# Nanobody replacements against a bacterial BadM/Rrf2 family transcriptional regulator

Target, a BadM/Rrf2 family transcriptional regulator: MPLYGASVEYALHTLLNLALAPPGTAPSARDLADFQRLPVPFIQKLLTQLEKAGLVTGAEGIRGGWRMARAANAITVLDVADAAKGDDALFKCRNIRARCALWDDASPPQAAVSGVCSIHAVMLSAEAAMRQELAAHTLADIVDRVTDKSSAAFPTVAANWFDNRSANRRGGVFTGDNRD

Starting nanobody, numbered sequentially along its chain: EVQLVESGGGLVQPGGSLRLSCAASGFLVSGYAMAWFRQAPGKEREGVSGIRGYNGSTYYADSVKGRFTISSDNAKNTVYLQMNSLRPEDTAVYYCARIPGGALDILDPRDAKYWGKGTLVTVSS

Co-folded model of the target and the binder:
């Protein structure tokens, strides 16, 4: 079981897509879901979590869509992870000292279970180190990496894809066979 | 389990100083954002100062800027608020809170999930 659920990865991809989309296109939840090949309800929930955290802003109405609420260099990977996962602990104490065979399900001595056990202390230190690493990287760092590594085609093709979806949304109902 | 325990409140004369402590357990302050809030009688809870432990950034409300200093001691897993040049208007119950990493305004009390029980600061002649 991964320490972070799939929603963190999809949130990063959603924000990357918003950063690559041409200004003014304001991709809809359907556009973002279709690009990633994910269910629309899943992307809707994710966008709501990101909006609550102040990372994206939605617009209402027939021309509605989503855009980033902060510049890409002001969004850390940690910001995204916390928004998508919530503030729950990455590691939970199993309370083994209190439940182990030494006590036969009787009440353990308080000295044996006081404070944070040494194993849990290591796990808390690992959590803090992981959070510091995620905070050291911004969405802009990811955008730069994608732009530098990919052929000039991928960012342009992605931008055109969202631009075409935005144009079709403004134009109303599809009436032809261009929906393949 | 996350716990936050404040201490260091008390009665002090105007112009005096106090240092508040927030001892954290269940997580390391070096990986999280922490903030101090205060609530005077009949008023809403307001942000005072915050620190993002994972990058060291600090934040202050305009009303306390230059008088209060937030810091942390990672070895003691404790956040401090040094309050200097205290005024009667600083009289309040002071609360320590942990703030989610995605919060836009670390001093917005609506974003906090975990709170301490508070420590009373009274500034009176």
């Amino acid at each position: 079981m991964p320490l972070y659920g799939a929603s963190v990865e999809y949130a990063l991809h959603t924000l990357l897509n918003l950063a690559l989309a041409p200004p003014g296109t304001a991709p809809s939840a359907r556009d973002l879901a279709d690009f990633q090949r994910l269910p629309v309800p899943f992307i809707q929930k994710l966008l709501t979590q990101l909006e609550k955290a102040g990372l994206v802003t939605g617009a209402e109405g027939i021309r509605g869509g989503w855009r980033m609420a902060r510049a890409a260099n002001a969004i850390t990977v940690l910001d995204v992870a916390d928004a998508a996962k919530g503030d729950d602990a990455l590691f939970k104490c199993r309370n083994i000292r209190a439940r182990c065979a030494l006590w036969d399900d009787a009440s353990p001595p308080q000295a044996a279970v006081s404070g944070v056990c040494s194993i849990h202390a290591v796990m808390l230190s690992a959590e803090a180190a992981m959070r510091q690493e995620l905070a050291a990287h911004t969405l802009a760092d990811i955008v730069d990496r994608v732009t530098d590594k990919s052929s000039a085609a991928f960012p342009t093709v992605a931008a055109n894809w969202f631009d075409n979806r935005s144009a079709n949304r403004r134009g109303g109902v599809f009436t032809g066979d261009n929906r393949d | 389990e996350v716990q936050l325990v404040e201490s260091g409140g008390g009665l002090v004369q105007p112009g005096g100083s106090l240092r508040l402590s927030c001892a954290a357990s269940g997580f390391l302050v070096s990986g999280y954002a922490m903030a101090w809030f205060r609530q005077a009688p009949g008023k809403e809870r307001e942000g005072v100062s915050g620190i993002r432990g994972y990058n060291g950034s600090t934040y202050y409300a305009d009303s306390v800027k230059g008088r209060f200093t937030i810091s942390s001691d990672n070895a003691k897993n404790t956040v401090y608020l040094q309050m200097n040049s205290l005024r009667p208007e600083d009289t309040a119950v002071y609360y320590c809170a942990r703030i989610p990493g995605g919060a836009l305004d670390i001093l917005d009390p609506r974003d906090a999930k975990y709170w301490g029980k508070g420590t009373l600061v009274t500034v009176s002649s």

All structures and binding outcomes here were predicted by computer, not measured.

## Y32G + Y54R + L104R

With Y32G + Y54R + L104R, predicted binding deteriorated versus the baseline, which was the starting design. Binder Y32 in CDR1 had hydrogen-bonded to target E127 and rested against E127 and R131. Y54 in CDR2 had covered target L78, Q132 and A135, and L104 in CDR3 had leaned on target R70. The candidate could not be placed reliably, so the loss of aromatic packing was only a plausible cause.

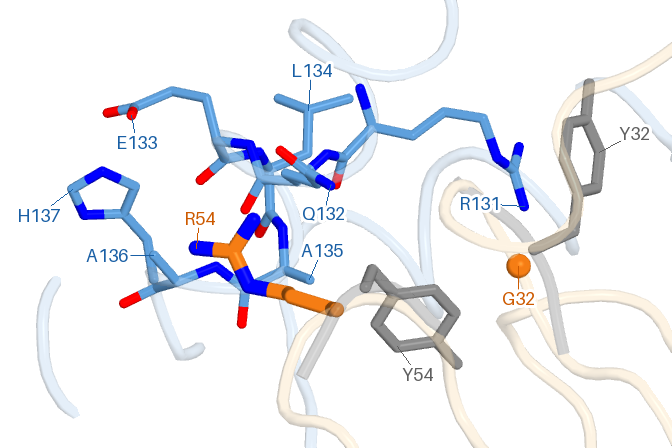
Y54R and Y32G overlaid on the earlier pose, with old side chains gray, new ones orange and target residues, including R131, Q132 and A135, blue. The close-ups each come from a single predicted structure, whose polar contacts are dashed; some don't hold up in repeat predictions, and the text doesn't count them.

## G53W + G101H + Y114H

In the case of G53W + G101H + Y114H, affinity was expected to decrease. Binder G53 in CDR2 and Y114 in CDR3 had only grazed target Q132 and D87, respectively, while the backbone of G101 in CDR3 had hydrogen-bonded to target D82. No dependable complex emerged. Rings may have been hard to accommodate where glycines had been.

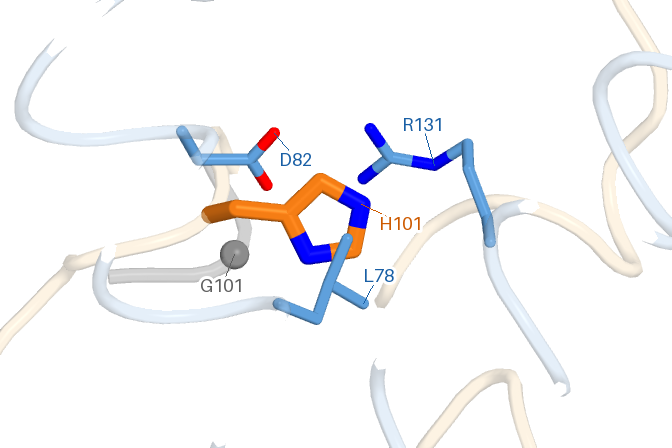
G101H overlaid on the earlier pose, beside target L78, D82 and R131.

## G101N + G102H

When G101N + G102H was made, binding was predicted to be compromised. These CDR3 glycines had formed backbone hydrogen bonds, G101 to target D82 and G102 to target R70. The candidate's binding mode was uncertain. The new side chains may have disturbed that close approach, though neither could be blamed separately.

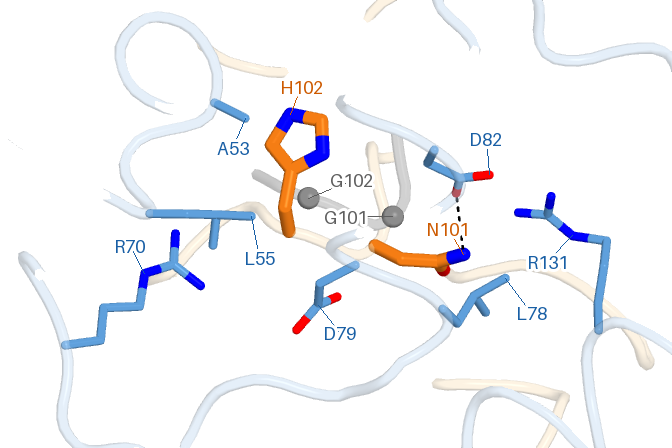
G102H and G101N with target A53, R70, D79 and D82.

## Y32W + G102F + A103E

With Y32W + G102F + A103E, predicted binding improved, and this candidate became the baseline. Binder F102 kept the backbone hydrogen bond to target R70 and added packing against target A53, D79, D82 and A83. Binder W32 still lay against target E127 and R131 but lost the hydrogen bond to E127. In CDR3, A103 had brushed target R70, whereas E103 found no lasting partner. The phenyl ring's cover of the target alanines seemed the likeliest benefit, although it was not tested alone.

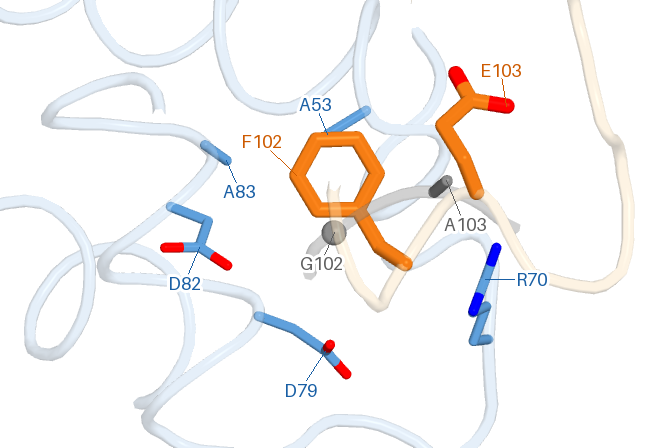
G102F and A103E with target A53, R70, D79, D82 and A83.

## G26N + P100G + F102L

Following G26N + P100G + F102L, affinity was expected to decrease sharply. Binder G26 in CDR1 and P100 in CDR3 had made only glancing contact with target L124 and D82, respectively, and the candidate had no trustworthy placement. Leucine may have matched the target patch around A53 and A83 less well than a flat ring. Exchanging rigid proline for flexible glycine could also have loosened CDR3.

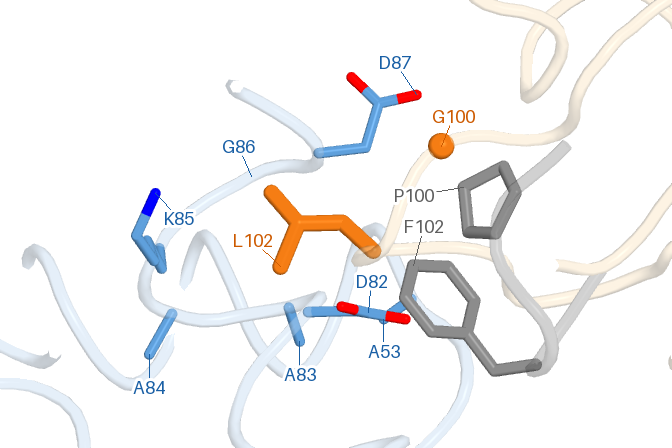
F102L and P100G overlaid on the earlier pose, near target A53, D82, A83 and D87.

## W32F + F102Y

Once W32F + F102Y was made, binding was predicted to be improved, and both replacements entered the baseline. Binder F32 packed against target E127 and R131 as tryptophan had. Binder Y102 retained the contacts with target A53, D79, D82 and A83 and the backbone bond to R70. Elsewhere, binder R98 lost its salt bridge to target D87. These contacts did not explain the gain.

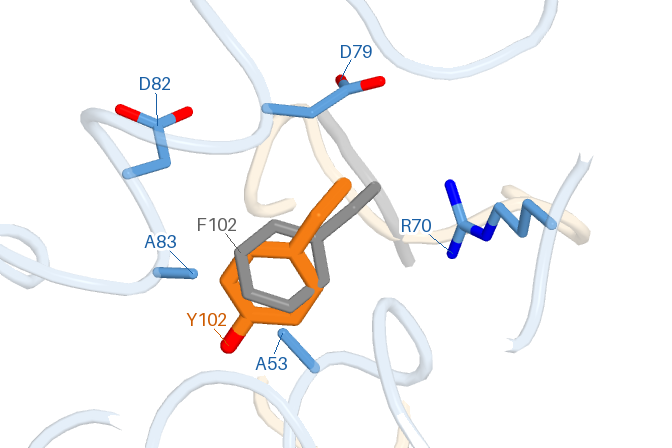
F102Y with target A53, R70, D79, D82 and A83.

## P100L + L104I

With P100L + L104I, predicted binding deteriorated greatly versus the baseline. Binder P100 had skimmed target D82 and D87, while L100 skimmed only D87. Binder I104 packed against target R70, which leucine only brushed in this baseline, but binder G101 lost its backbone hydrogen bond to target D82. Proline restricts backbone rotation, so it may have been holding its neighbour in position for that bond.

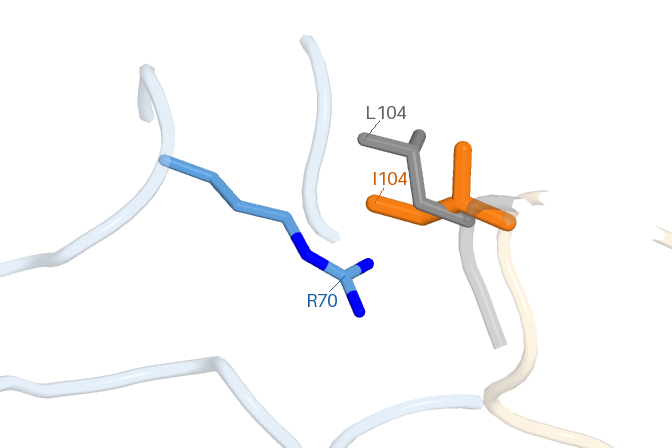
L104I beside target R70.

## F32Y + N55S + Y102A

In the case of F32Y + N55S + Y102A, affinity was expected to fall steeply. Binder A102 gave up the ring's packing and the backbone bond to target R70, keeping only faint contact with target D79 and D82. The bond from binder G101 to target D82 also disappeared. Position 55 in CDR2 had no stable contact before or after. Binder Y32 regained its hydrogen bond to target E127, and binder R98 its salt bridge to target D87, but these apparently could not offset the losses around position 102.

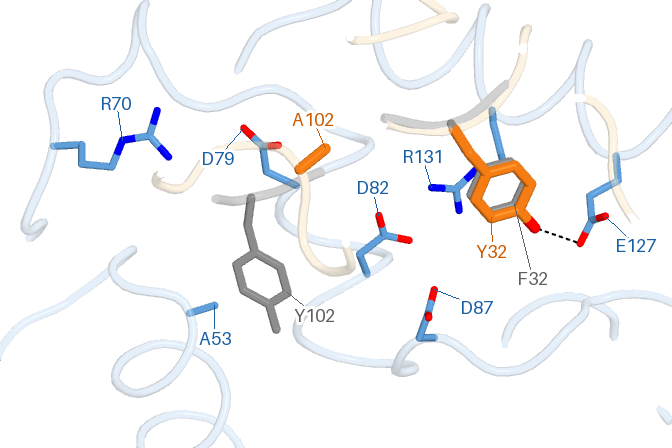
Y102A and F32Y with target R70, D79, D82, E127 and R131.

## S30L + Y102R

When S30L + Y102R was made, modelled binding was compromised. In CDR1, L30 packed against target Q132, replacing serine's backbone hydrogen bond to that residue. Binder R102 touched target A53 and bonded to its backbone, but abandoned target R70, D79, D82 and A83. Binder G101 again lost its bond to target D82. Arginine formed no salt bridge with the nearby aspartates, suggesting that this patch rewarded a ring's shape more than positive charge.

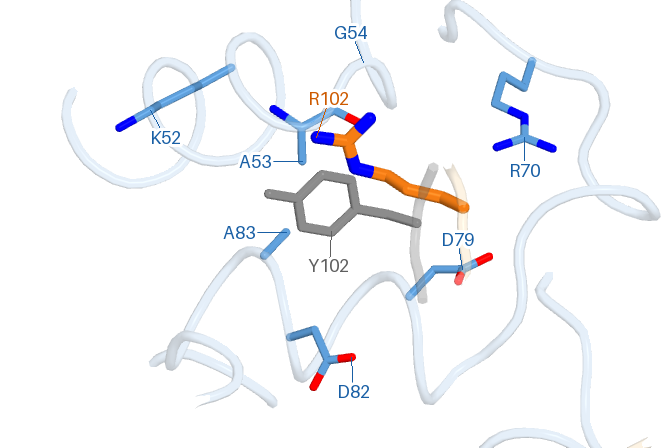
Y102R with target A53, R70, D79, D82 and A83.

## Y54F + R98N

With Y54F + R98N, computed binding deteriorated severely versus the baseline. Binder Y54, which had rested on target L78, Q132 and A135, lost only its hydroxyl, and R98 in CDR3 had hardly reached target D87. The candidate gave no reliable complex, and the old contacts did not account for so large a drop.

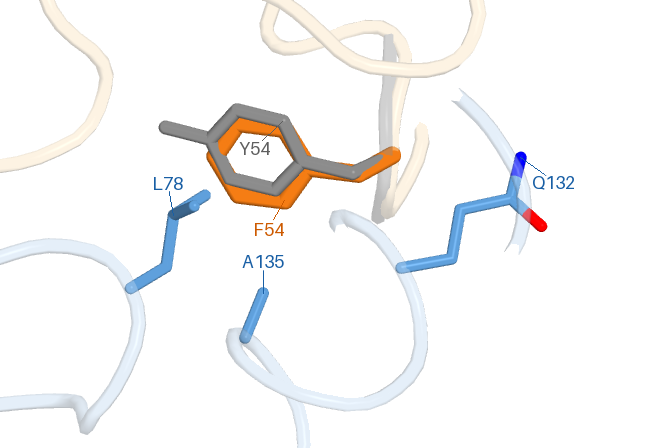
Y54F overlaid on the earlier pose, beside target L78, Q132 and A135.

## P100G + Y102D

Following P100G + Y102D, affinity was expected to decrease greatly. The new contacts could not be established. Aspartate at binder position 102 removed the ring and would have brought negative charge close to target D79 and D82, making repulsion plausible. Glycine at 100 may also have relaxed the loop.

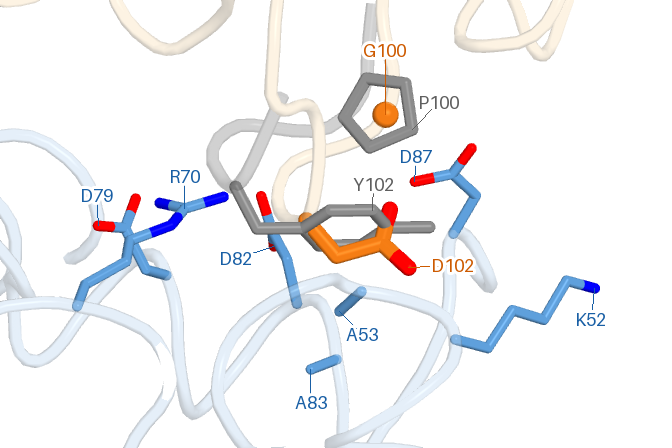
Y102D and P100G overlaid on the earlier pose, near target R70, D79, D82 and D87.

## G31L + P100D

Once G31L + P100D was made, binding was predicted to be badly compromised. The backbone of G31 in CDR1 had hydrogen-bonded to target R131, and leucine may have crowded that approach to the helix. Binder D100 would have put an acid near target D82 and D87. Both explanations remained inferences because the candidate found no convincing orientation.

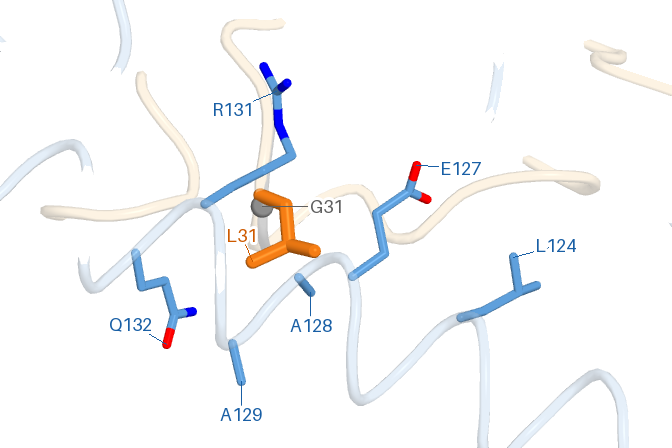
G31L overlaid on the earlier pose, near target E127, A128, R131 and Q132.

## G31S + F32L + P100F

With G31S + F32L + P100F, predicted binding fell far below the baseline. The candidate, whose placement was unresolved, altered both the glycine bonded to target R131 and the ring lying against target E127 and R131. Leucine may have covered those long side chains poorly, but the removal of binder G31 or P100 could equally have mattered.

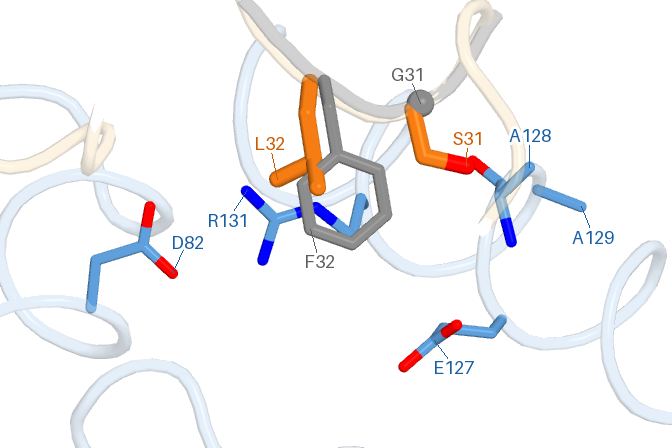
F32L and G31S overlaid on the earlier pose, near target E127, A128 and R131.

## G101S

In the case of G101S, affinity was expected to increase, and the replacement joined the baseline. Binder S101 kept glycine's backbone hydrogen bond to target D82. It added hydrogen bonds to the side chains of target D79 and D82 and to the backbone of target L78 and D79, and it packed against L78. Binder L104 also settled against target R70. The gain belonged to this lone replacement, probably because a small hydroxyl-bearing side chain could satisfy the acidic site without displacing the loop.

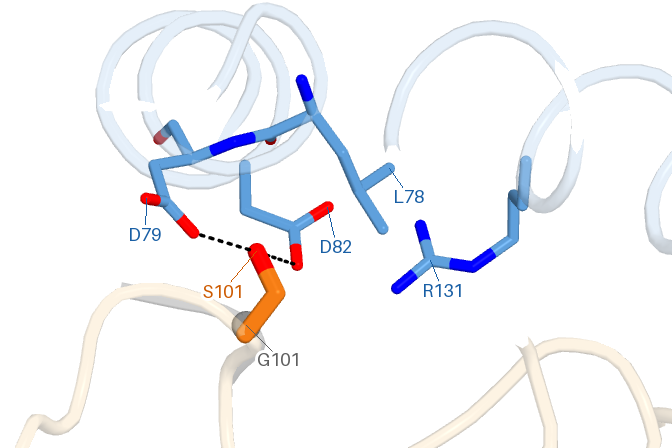
G101S with target L78, D79, D82 and R131.

## G31N + L104Y

When G31N + L104Y was made, modelled binding was severely compromised. Binder G31 had bonded to target R131 through its backbone, and binder L104 had lain along target R70. No credible arrangement was obtained for the candidate. Added bulk at either site might have interfered, consistent with earlier candidates that enlarged position 31.

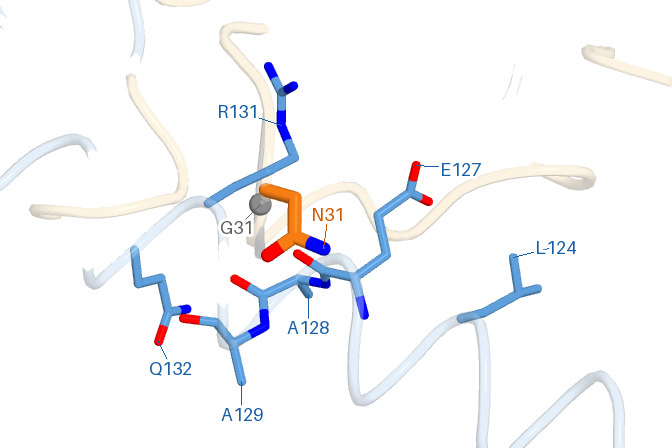
G31N overlaid on the earlier pose, near target E127, A128, R131 and Q132.

## G26Y + F27I + S101Y

With G26Y + F27I + S101Y, predicted binding deteriorated sharply versus the baseline. G26 and F27 in CDR1 had only grazed target L124, whereas binder S101 had been hydrogen-bonded to target L78, D79 and D82. Tyrosine also carries a hydroxyl, but its ring was probably too large for serine's niche. Without a dependable structure, effects from CDR1 could not be excluded.

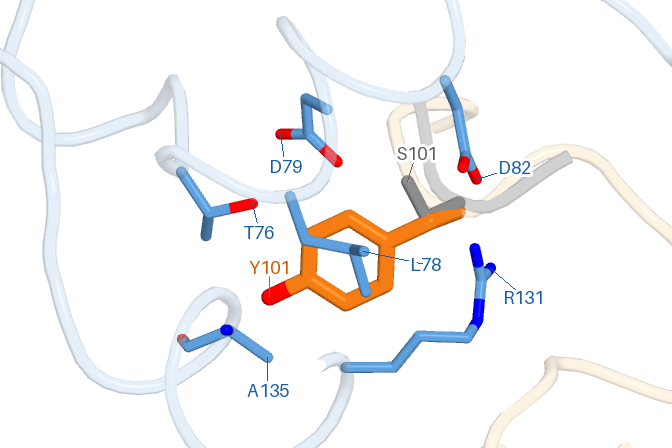
S101Y overlaid on the earlier pose, near target L78, D79, D82 and R131.

## L28M + G31N + F32T

Following L28M + G31N + F32T, affinity was expected to drop steeply. L28 in CDR1 had packed against target L124, S125 and A128, while binder G31 and F32 had engaged the same helix around target R131. The candidate could not be positioned with confidence. Enlarging the glycine and removing the ring may have spoiled the fit of CDR1, and methionine's share was unknown.

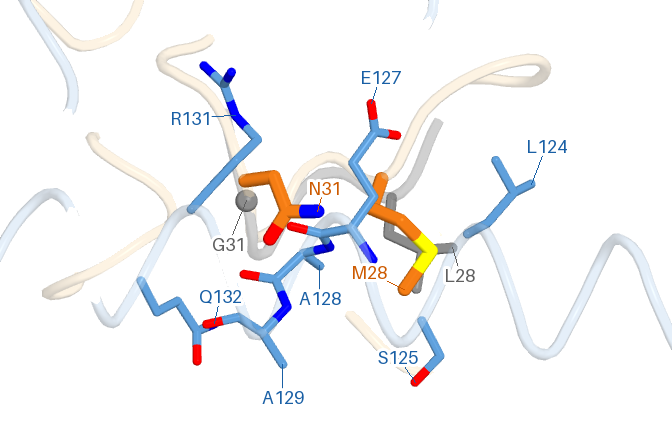
G31N and L28M overlaid on the earlier pose, near target L124, S125, A128 and R131.

## Y32F + G101S + G102Y + A103E

The best design carried Y32F + G101S + G102Y + A103E relative to the start. It was predicted to bind far better than the starting nanobody, and its interface was modelled with confidence.

Final sequence: EVQLVESGGGLVQPGGSLRLSCAASGFLVSGFAMAWFRQAPGKEREGVSGIRGYNGSTYYADSVKGRFTISSDNAKNTVYLQMNSLRPEDTAVYYCARIPSYELDILDPRDAKYWGKGTLVTVSS

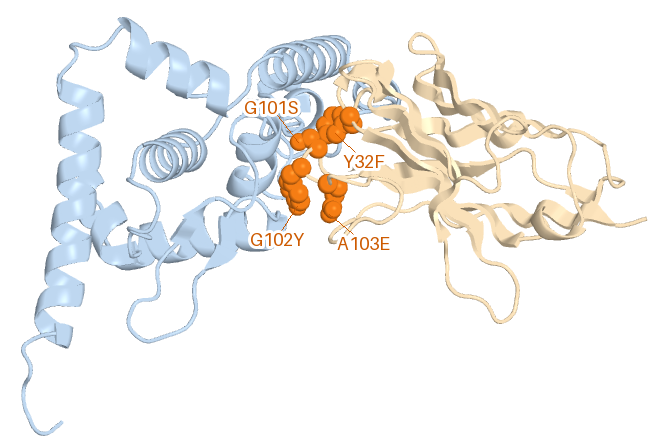
The whole final complex, with the target pale blue, the binder pale orange and side chains that differ from the start as orange spheres.

In CDR3, the predictions favored a small hydrogen-bond donor, serine, at 101, facing target L78, D79 and D82. Beside it they favored tyrosine or phenylalanine at 102, with the ring over target A53, D79, D82 and A83 and the backbone bonded to R70. Binder L104 added packing on target R70, and binder K113 and Y114 met target D87, the lysine through a salt bridge. Binder E103 was carried along without an evident role.

Along the target helix spanning L124 to A135, the favored binder had leucine at 28 for packing, backbone hydrogen bonds from S30 and G31, an aromatic ring at 32 and tyrosine at 54.

The predictions argued against bulky residues at binder position 101, against aliphatic or charged ones at 102, and against losing the ring at 32. Every candidate that replaced G31 or P100 had far weaker predicted binding, although always with other replacements present. Keeping both was therefore favored, perhaps because they preserved the loop shapes that presented the contacting residues.